An arginine on one of the target's helices sits at the heart of this site, with a pair of histidines and a loop bearing another arginine nearby. The target is a DUF952 domain-containing protein from Chloroflexota, and the binder is a nanobody.

Target sequence: MSTIYHLITSSQWELSRQSDNHEAETLTTEGFIHCSGSIEQLLRVANRLYAEKTDMLALSVDRDKLTSQLIEEPSRSGEIYPHIYGPLNVDAVSEILEFVIESGIFIAVKPSASTNNPCN

Starting nanobody: EVQLVESGGGLVQPGGSLRLSCAASGFTISSYDMAWFRQAPGKEREFVAESTKDGRTWYGASVVGRFTMSRDDSKNTVYLQMNSLRAEDTAVYYCAAEKKPTPEGDYDYWGQGTLVTVSS

All structures and outcomes here are computed, not measured. Every replacement is in the nanobody, numbered sequentially rather than by an antibody scheme.

## Positions 98 and 107

Suppose glutamate 98 goes to isoleucine and tyrosine 107 to phenylalanine. Would predicted binding be poorer?

No, better, and this candidate becomes the current lead. Both old CDR3 residues only graze target Arg48; Ile98 makes no steady contact, and Phe107 brushes target Arg76. Elsewhere, binder Glu50 now packs against Arg48, and binder Asp108 forms a salt bridge with Arg76. The benefit may therefore be indirect, and neither replacement can be credited alone.

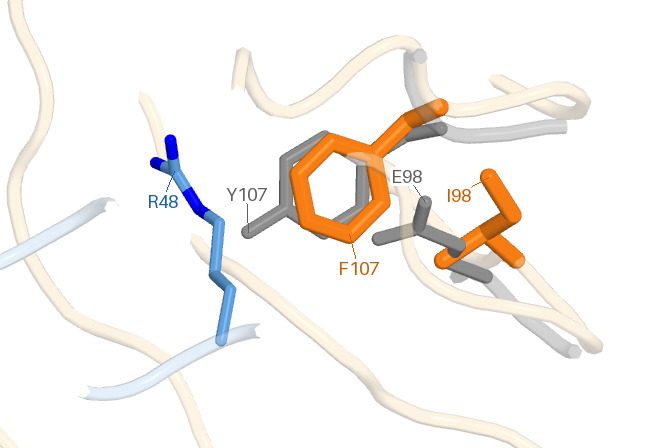
Glutamate 98 to isoleucine and tyrosine 107 to phenylalanine near target Arg48, with old side chains gray, new ones orange and target residues blue. In every panel, a dashed line is a polar contact in that particular model; some don't hold up in repeat predictions, and the text doesn't count them.

## Positions 102 and 103

Relative to the current lead, would threonine 102 to serine with proline 103 to phenylalanine raise or lower expected binding?

Lower it sharply. Position 102 stays peripheral. Phe103 keeps proline's packing against target His34 and Leu49 and its backbone hydrogen bond to Arg48, and adds Val45. But binder Phe37 and Glu50 lose packing, and binder Glu104 loses its backbone bond to target Ser75, suggesting that the larger ring shifts the fit.

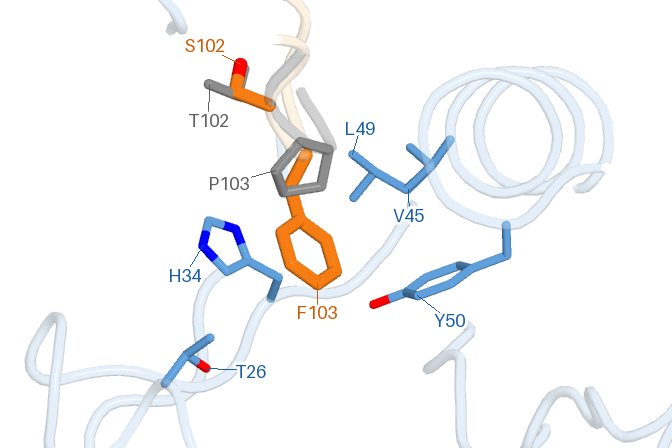
Threonine 102 to serine and proline 103 to phenylalanine, near target His34, Val45 and Leu49.

## Positions 103 and 106

Do proline 103 to lysine and aspartate 106 to threonine tend to improve or spoil modelled binding?

They spoil it badly, leaving no reliable pose. Lysine would bring positive charge beside target Leu49 and Arg48. Threonine removes the acid from a position that hydrogen-bonds and packs with target Arg76. Either could be responsible.

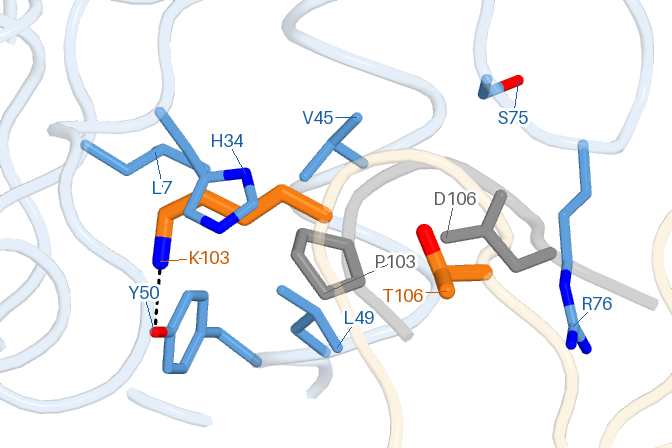
Proline 103 to lysine and aspartate 106 to threonine, near target His34, Leu49 and Arg76.

## Positions 50 and 104

Does glutamate 50 to aspartate, with glutamate 104 to serine, strengthen or weaken the predicted complex?

It weakens it greatly, and the binder's placement becomes uncertain. In the current lead, CDR2's Glu50 forms a salt bridge with target Arg48, while Glu104 hydrogen-bonds to target His34 and His83 and packs against Tyr81. Both new side chains are shorter and may fail to reach.

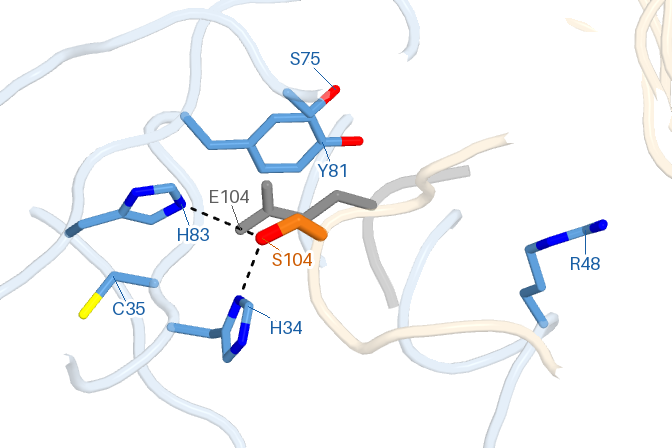
Glutamate 104 to serine, near target His34, Tyr81 and His83.

## Positions 58 and 103

Suppose tryptophan 58 goes to threonine and proline 103 to glutamate. Would predicted binding suffer?

Yes, severely, and no dependable pose emerges. CDR2's Trp58 lies against target Asn47, Arg48 and Ile105, a surface that threonine is probably too small to cover. Glu103 would also put a charge against greasy target Leu49.

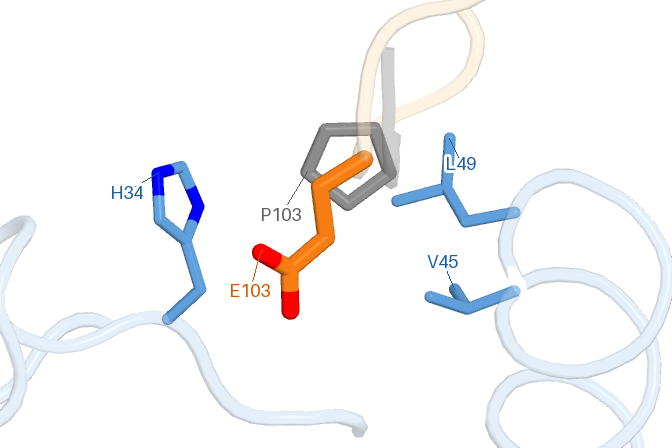
Proline 103 to glutamate, near target His34, Val45 and Leu49.

## Positions 101 and 105

Would proline 101 to glutamine with glycine 105 to histidine be expected to raise or lower binding?

Lower it steeply, with no settled pose. Both original residues just brush target Arg48, and Gly105 also skims target Ser75 and Ser77. They may matter for loop shape, since proline restrains the backbone and glycine permits tight turns.

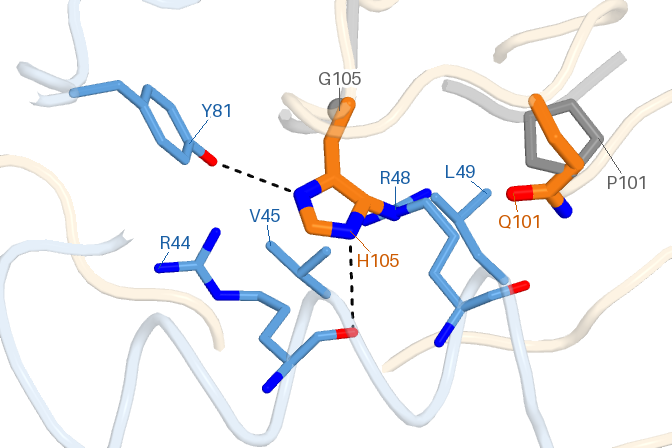
Proline 101 to glutamine and glycine 105 to histidine, near target Arg48, Leu49 and Tyr81.

## Positions 105 and 106

Are glycine 105 to phenylalanine and aspartate 106 to histidine predicted to improve or spoil binding?

They spoil it badly, and the binder cannot be placed reliably. A ring at 105 may crowd the target, while histidine lacks the negative charge that suits Asp106 to target Arg76.

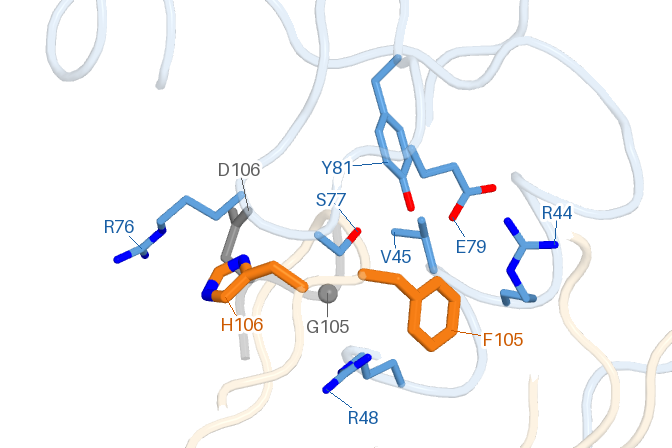
Glycine 105 to phenylalanine and aspartate 106 to histidine, near target Arg48, Arg76 and Tyr81.

## Positions 56 and 104

Does arginine 56 to glycine, with glutamate 104 to lysine, strengthen or weaken the modelled complex?

It weakens it greatly, leaving the pose unresolved. CDR2's Arg56 hydrogen-bonds to the backbone of target Asn47 and packs against target Ile105; glycine has no side chain for either job. Lys104 offers the target histidines a positive hydrogen-bond donor in place of a negative acceptor, probably a poor match.

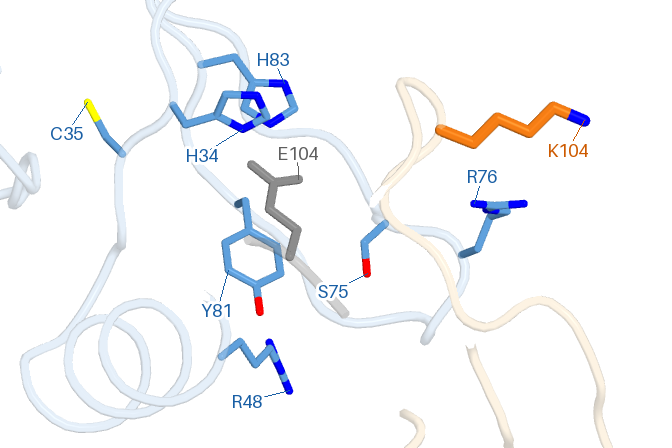
Glutamate 104 to lysine, laid onto the earlier design's pose, near target His34, Tyr81 and His83.

## Positions 58 and 104

Suppose tryptophan 58 goes to threonine and glutamate 104 to tyrosine. Would the binder be predicted to do worse?

Yes, far worse, with no trustworthy pose. Trp58's broad ring is gone again, and tyrosine, bulky and neutral, seems unlikely to reproduce the carboxylate's bonds to target His34 and His83.

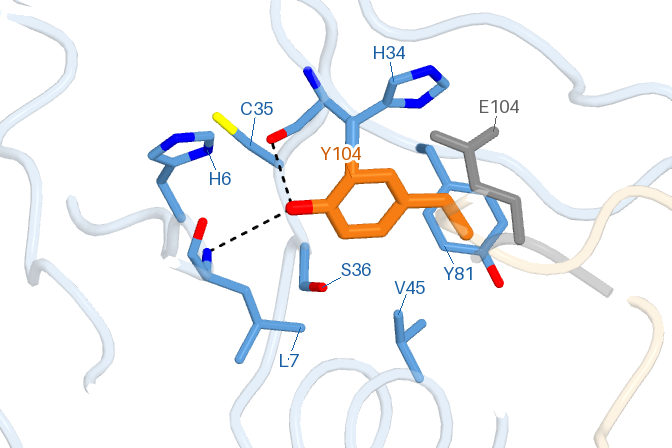
Glutamate 104 to tyrosine, near target His34, Cys35 and Tyr81.

## Positions 28 and 52

Relative to the current lead, would threonine 28 to serine with threonine 52 to alanine raise or lower expected binding?

Raise it, most likely, and this candidate becomes the current lead. Neither position, in CDR1 and CDR2 respectively, steadily touches the target before or after. Binder Arg56 gains packing against target Tyr50, while binder Ala61 loses a backbone hydrogen bond to target Glu40. These contacts do not clearly explain the gain.

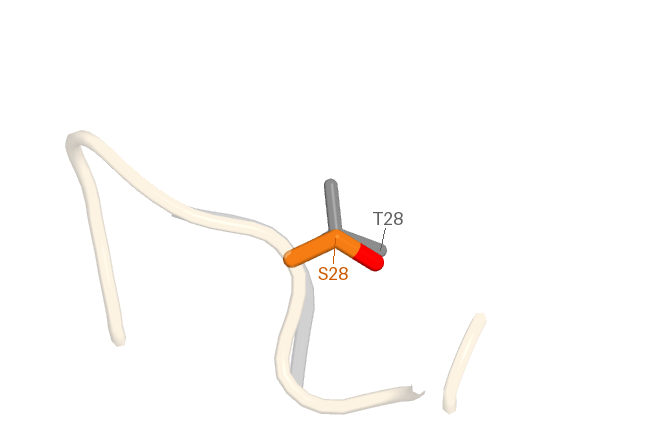
Threonine 28 to serine, with no target residue close enough to draw.

## Positions 103 and 104

Do proline 103 to leucine and glutamate 104 to serine tend to improve or spoil modelled binding?

They spoil it considerably. Leu103 packs against target His34 and Leu49 but lacks the backbone bond to Arg48. Ser104 only grazes the target, making no hydrogen bonds to its histidines. Binder Asp106's backbone bond and Asp108's salt bridge to target Arg76 also vanish, suggesting that the disturbance spreads along CDR3.

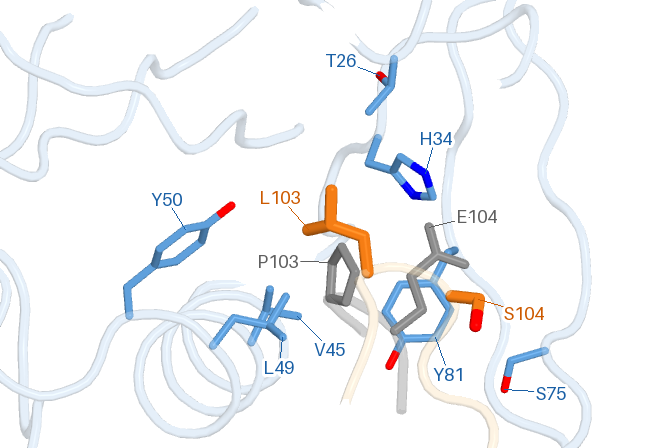
Proline 103 to leucine and glutamate 104 to serine, near target His34, Leu49 and Tyr81.

## Positions 105 and 106 again

Does glycine 105 to serine, with aspartate 106 to threonine, strengthen or weaken the predicted complex?

It weakens it greatly, and no convincing pose remains. Even serine may disturb a turn built on glycine, though losing Asp106's charge beside target Arg76 could equally account for the drop.

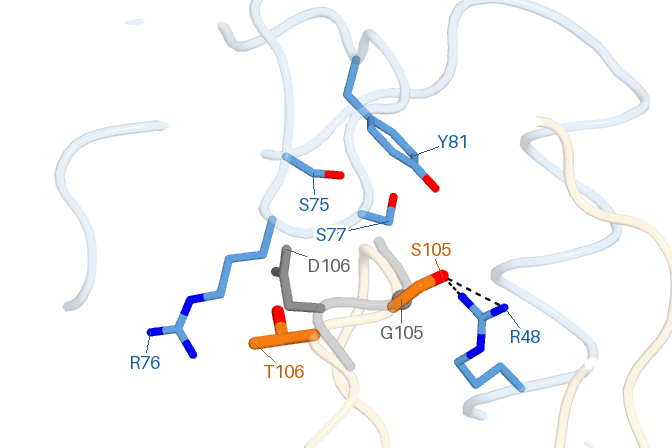
Glycine 105 to serine and aspartate 106 to threonine, near target Ser75, Arg76 and Ser77.

## Positions 58 and 107

Suppose tryptophan 58 goes to glutamate and phenylalanine 107 to tryptophan. Would expected binding be poorer?

Yes, much poorer, with the pose in doubt. An acid might seem to suit target Arg48, but it cannot supply tryptophan's flat surface against that residue, Asn47 and Ile105. Phe107 only brushes the target, and the effect of enlarging it cannot be separated out.

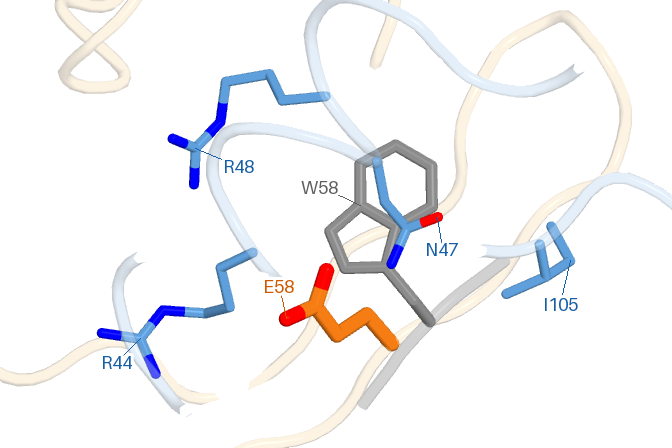
Tryptophan 58 to glutamate, near target Asn47, Arg48 and Ile105.

## Positions 105 and 108

Would glycine 105 to leucine with aspartate 108 to histidine be expected to raise or lower binding?

Lower it sharply, leaving no credible placement. Leucine adds bulk where glycine may be needed, and histidine gives up the charge behind Asp108's salt bridge with target Arg76.

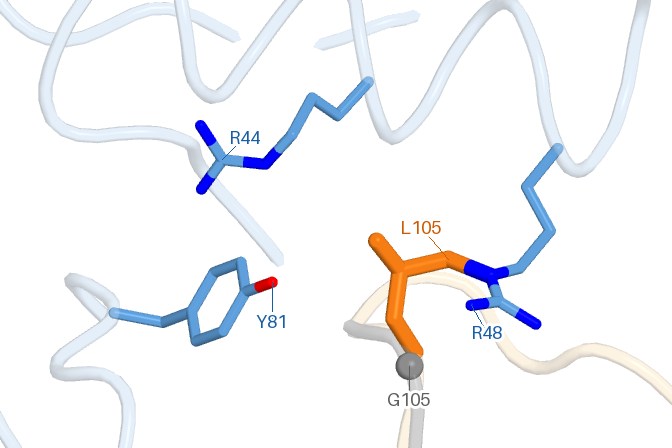
Glycine 105 to leucine, near target Arg44, Arg48 and Tyr81.

## Positions 56 and 105

Are arginine 56 to valine and glycine 105 to tyrosine predicted to improve or spoil binding?

They spoil it badly, and the pose is again unreliable. Valine's side chain cannot hydrogen-bond to target Asn47 and may fall short of target Tyr50 and Ile105. Tyrosine, like every other replacement for Gly105, may crowd or reshape the loop.

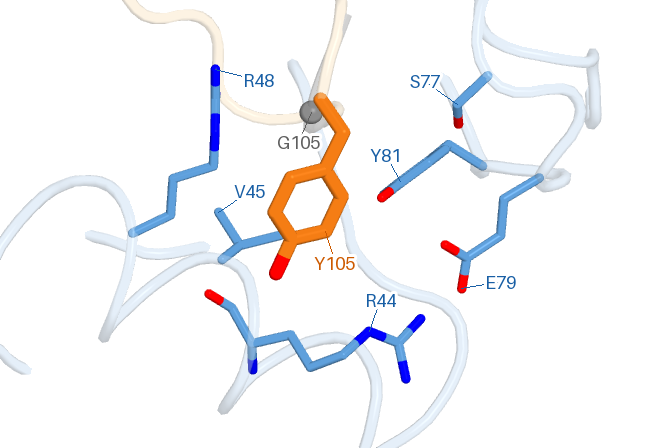
Glycine 105 to tyrosine, near target Arg48, Ser77 and Tyr81.

## Positions 56 and 103

Does arginine 56 to leucine, with proline 103 to valine, strengthen or weaken the modelled complex?

It weakens it greatly. Leu56 packs against target Glu52 and Ile105 but loses the bond to Asn47, and binder Asp54 ends up near the like-charged Glu52. Val103 keeps the Arg48 bond and packs against target His34, Val45 and Leu49. Yet CDR3 loses backbone bonds to target Ser75 and Arg76, along with Asp108's salt bridge, hinting that proline holds the loop in register.

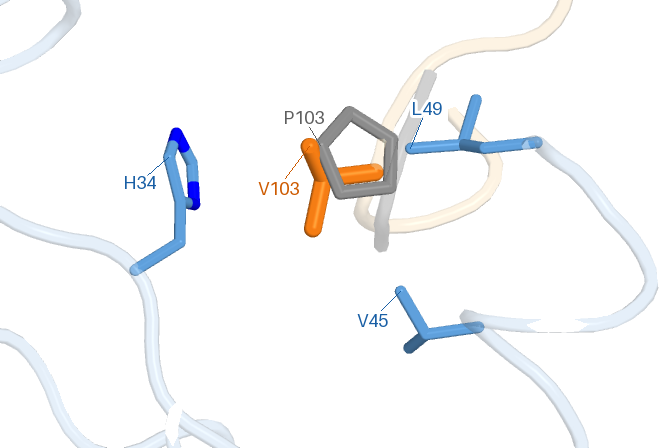
Proline 103 to valine, near target His34, Val45 and Leu49.

## What this target wants

The best design carries glutamate 98 to isoleucine, tyrosine 107 to phenylalanine, threonine 28 to serine and threonine 52 to alanine. Its predicted binding is far better than the starting nanobody's, and its interface is modelled with moderate confidence.

Final nanobody: EVQLVESGGGLVQPGGSLRLSCAASGFSISSYDMAWFRQAPGKEREFVAESAKDGRTWYGASVVGRFTMSRDDSKNTVYLQMNSLRAEDTAVYYCAAIKKPTPEGDFDYWGQGTLVTVSS

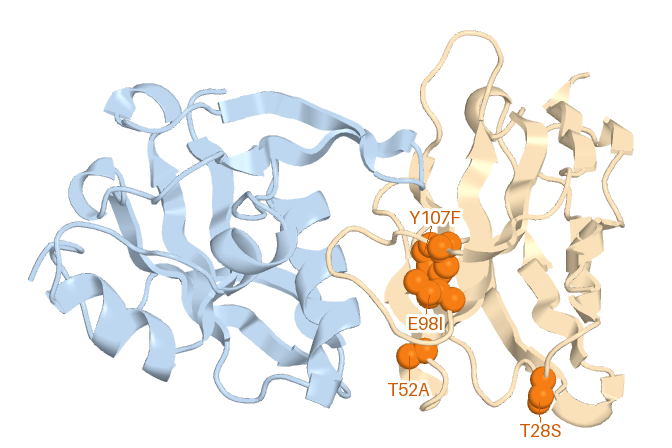
The final complex, with the target pale blue, the binder pale orange and side chains that differ from the start as orange spheres.

The predictions favor acids facing the target's arginines and histidines: binder Glu50 at Arg48, Glu104 at His34 and His83, and Asp106 and Asp108 at Arg76. They also favor a broad aromatic at binder position 58, a long hydrogen-bond donor at 56, and proline at 103 and glycine at 105, probably for loop shape. Framework residues Phe37, Phe47, Ala61 and Trp110 add packing.

Because replacements come in pairs, each preference is an inference. The predictions argue against shortening, neutralizing or reversing the acids, shrinking Trp58 or Arg56, and adding bulk or charge at 103 or 105. The gains come from positions that touch the target lightly or not at all, with the main contact residues left in place.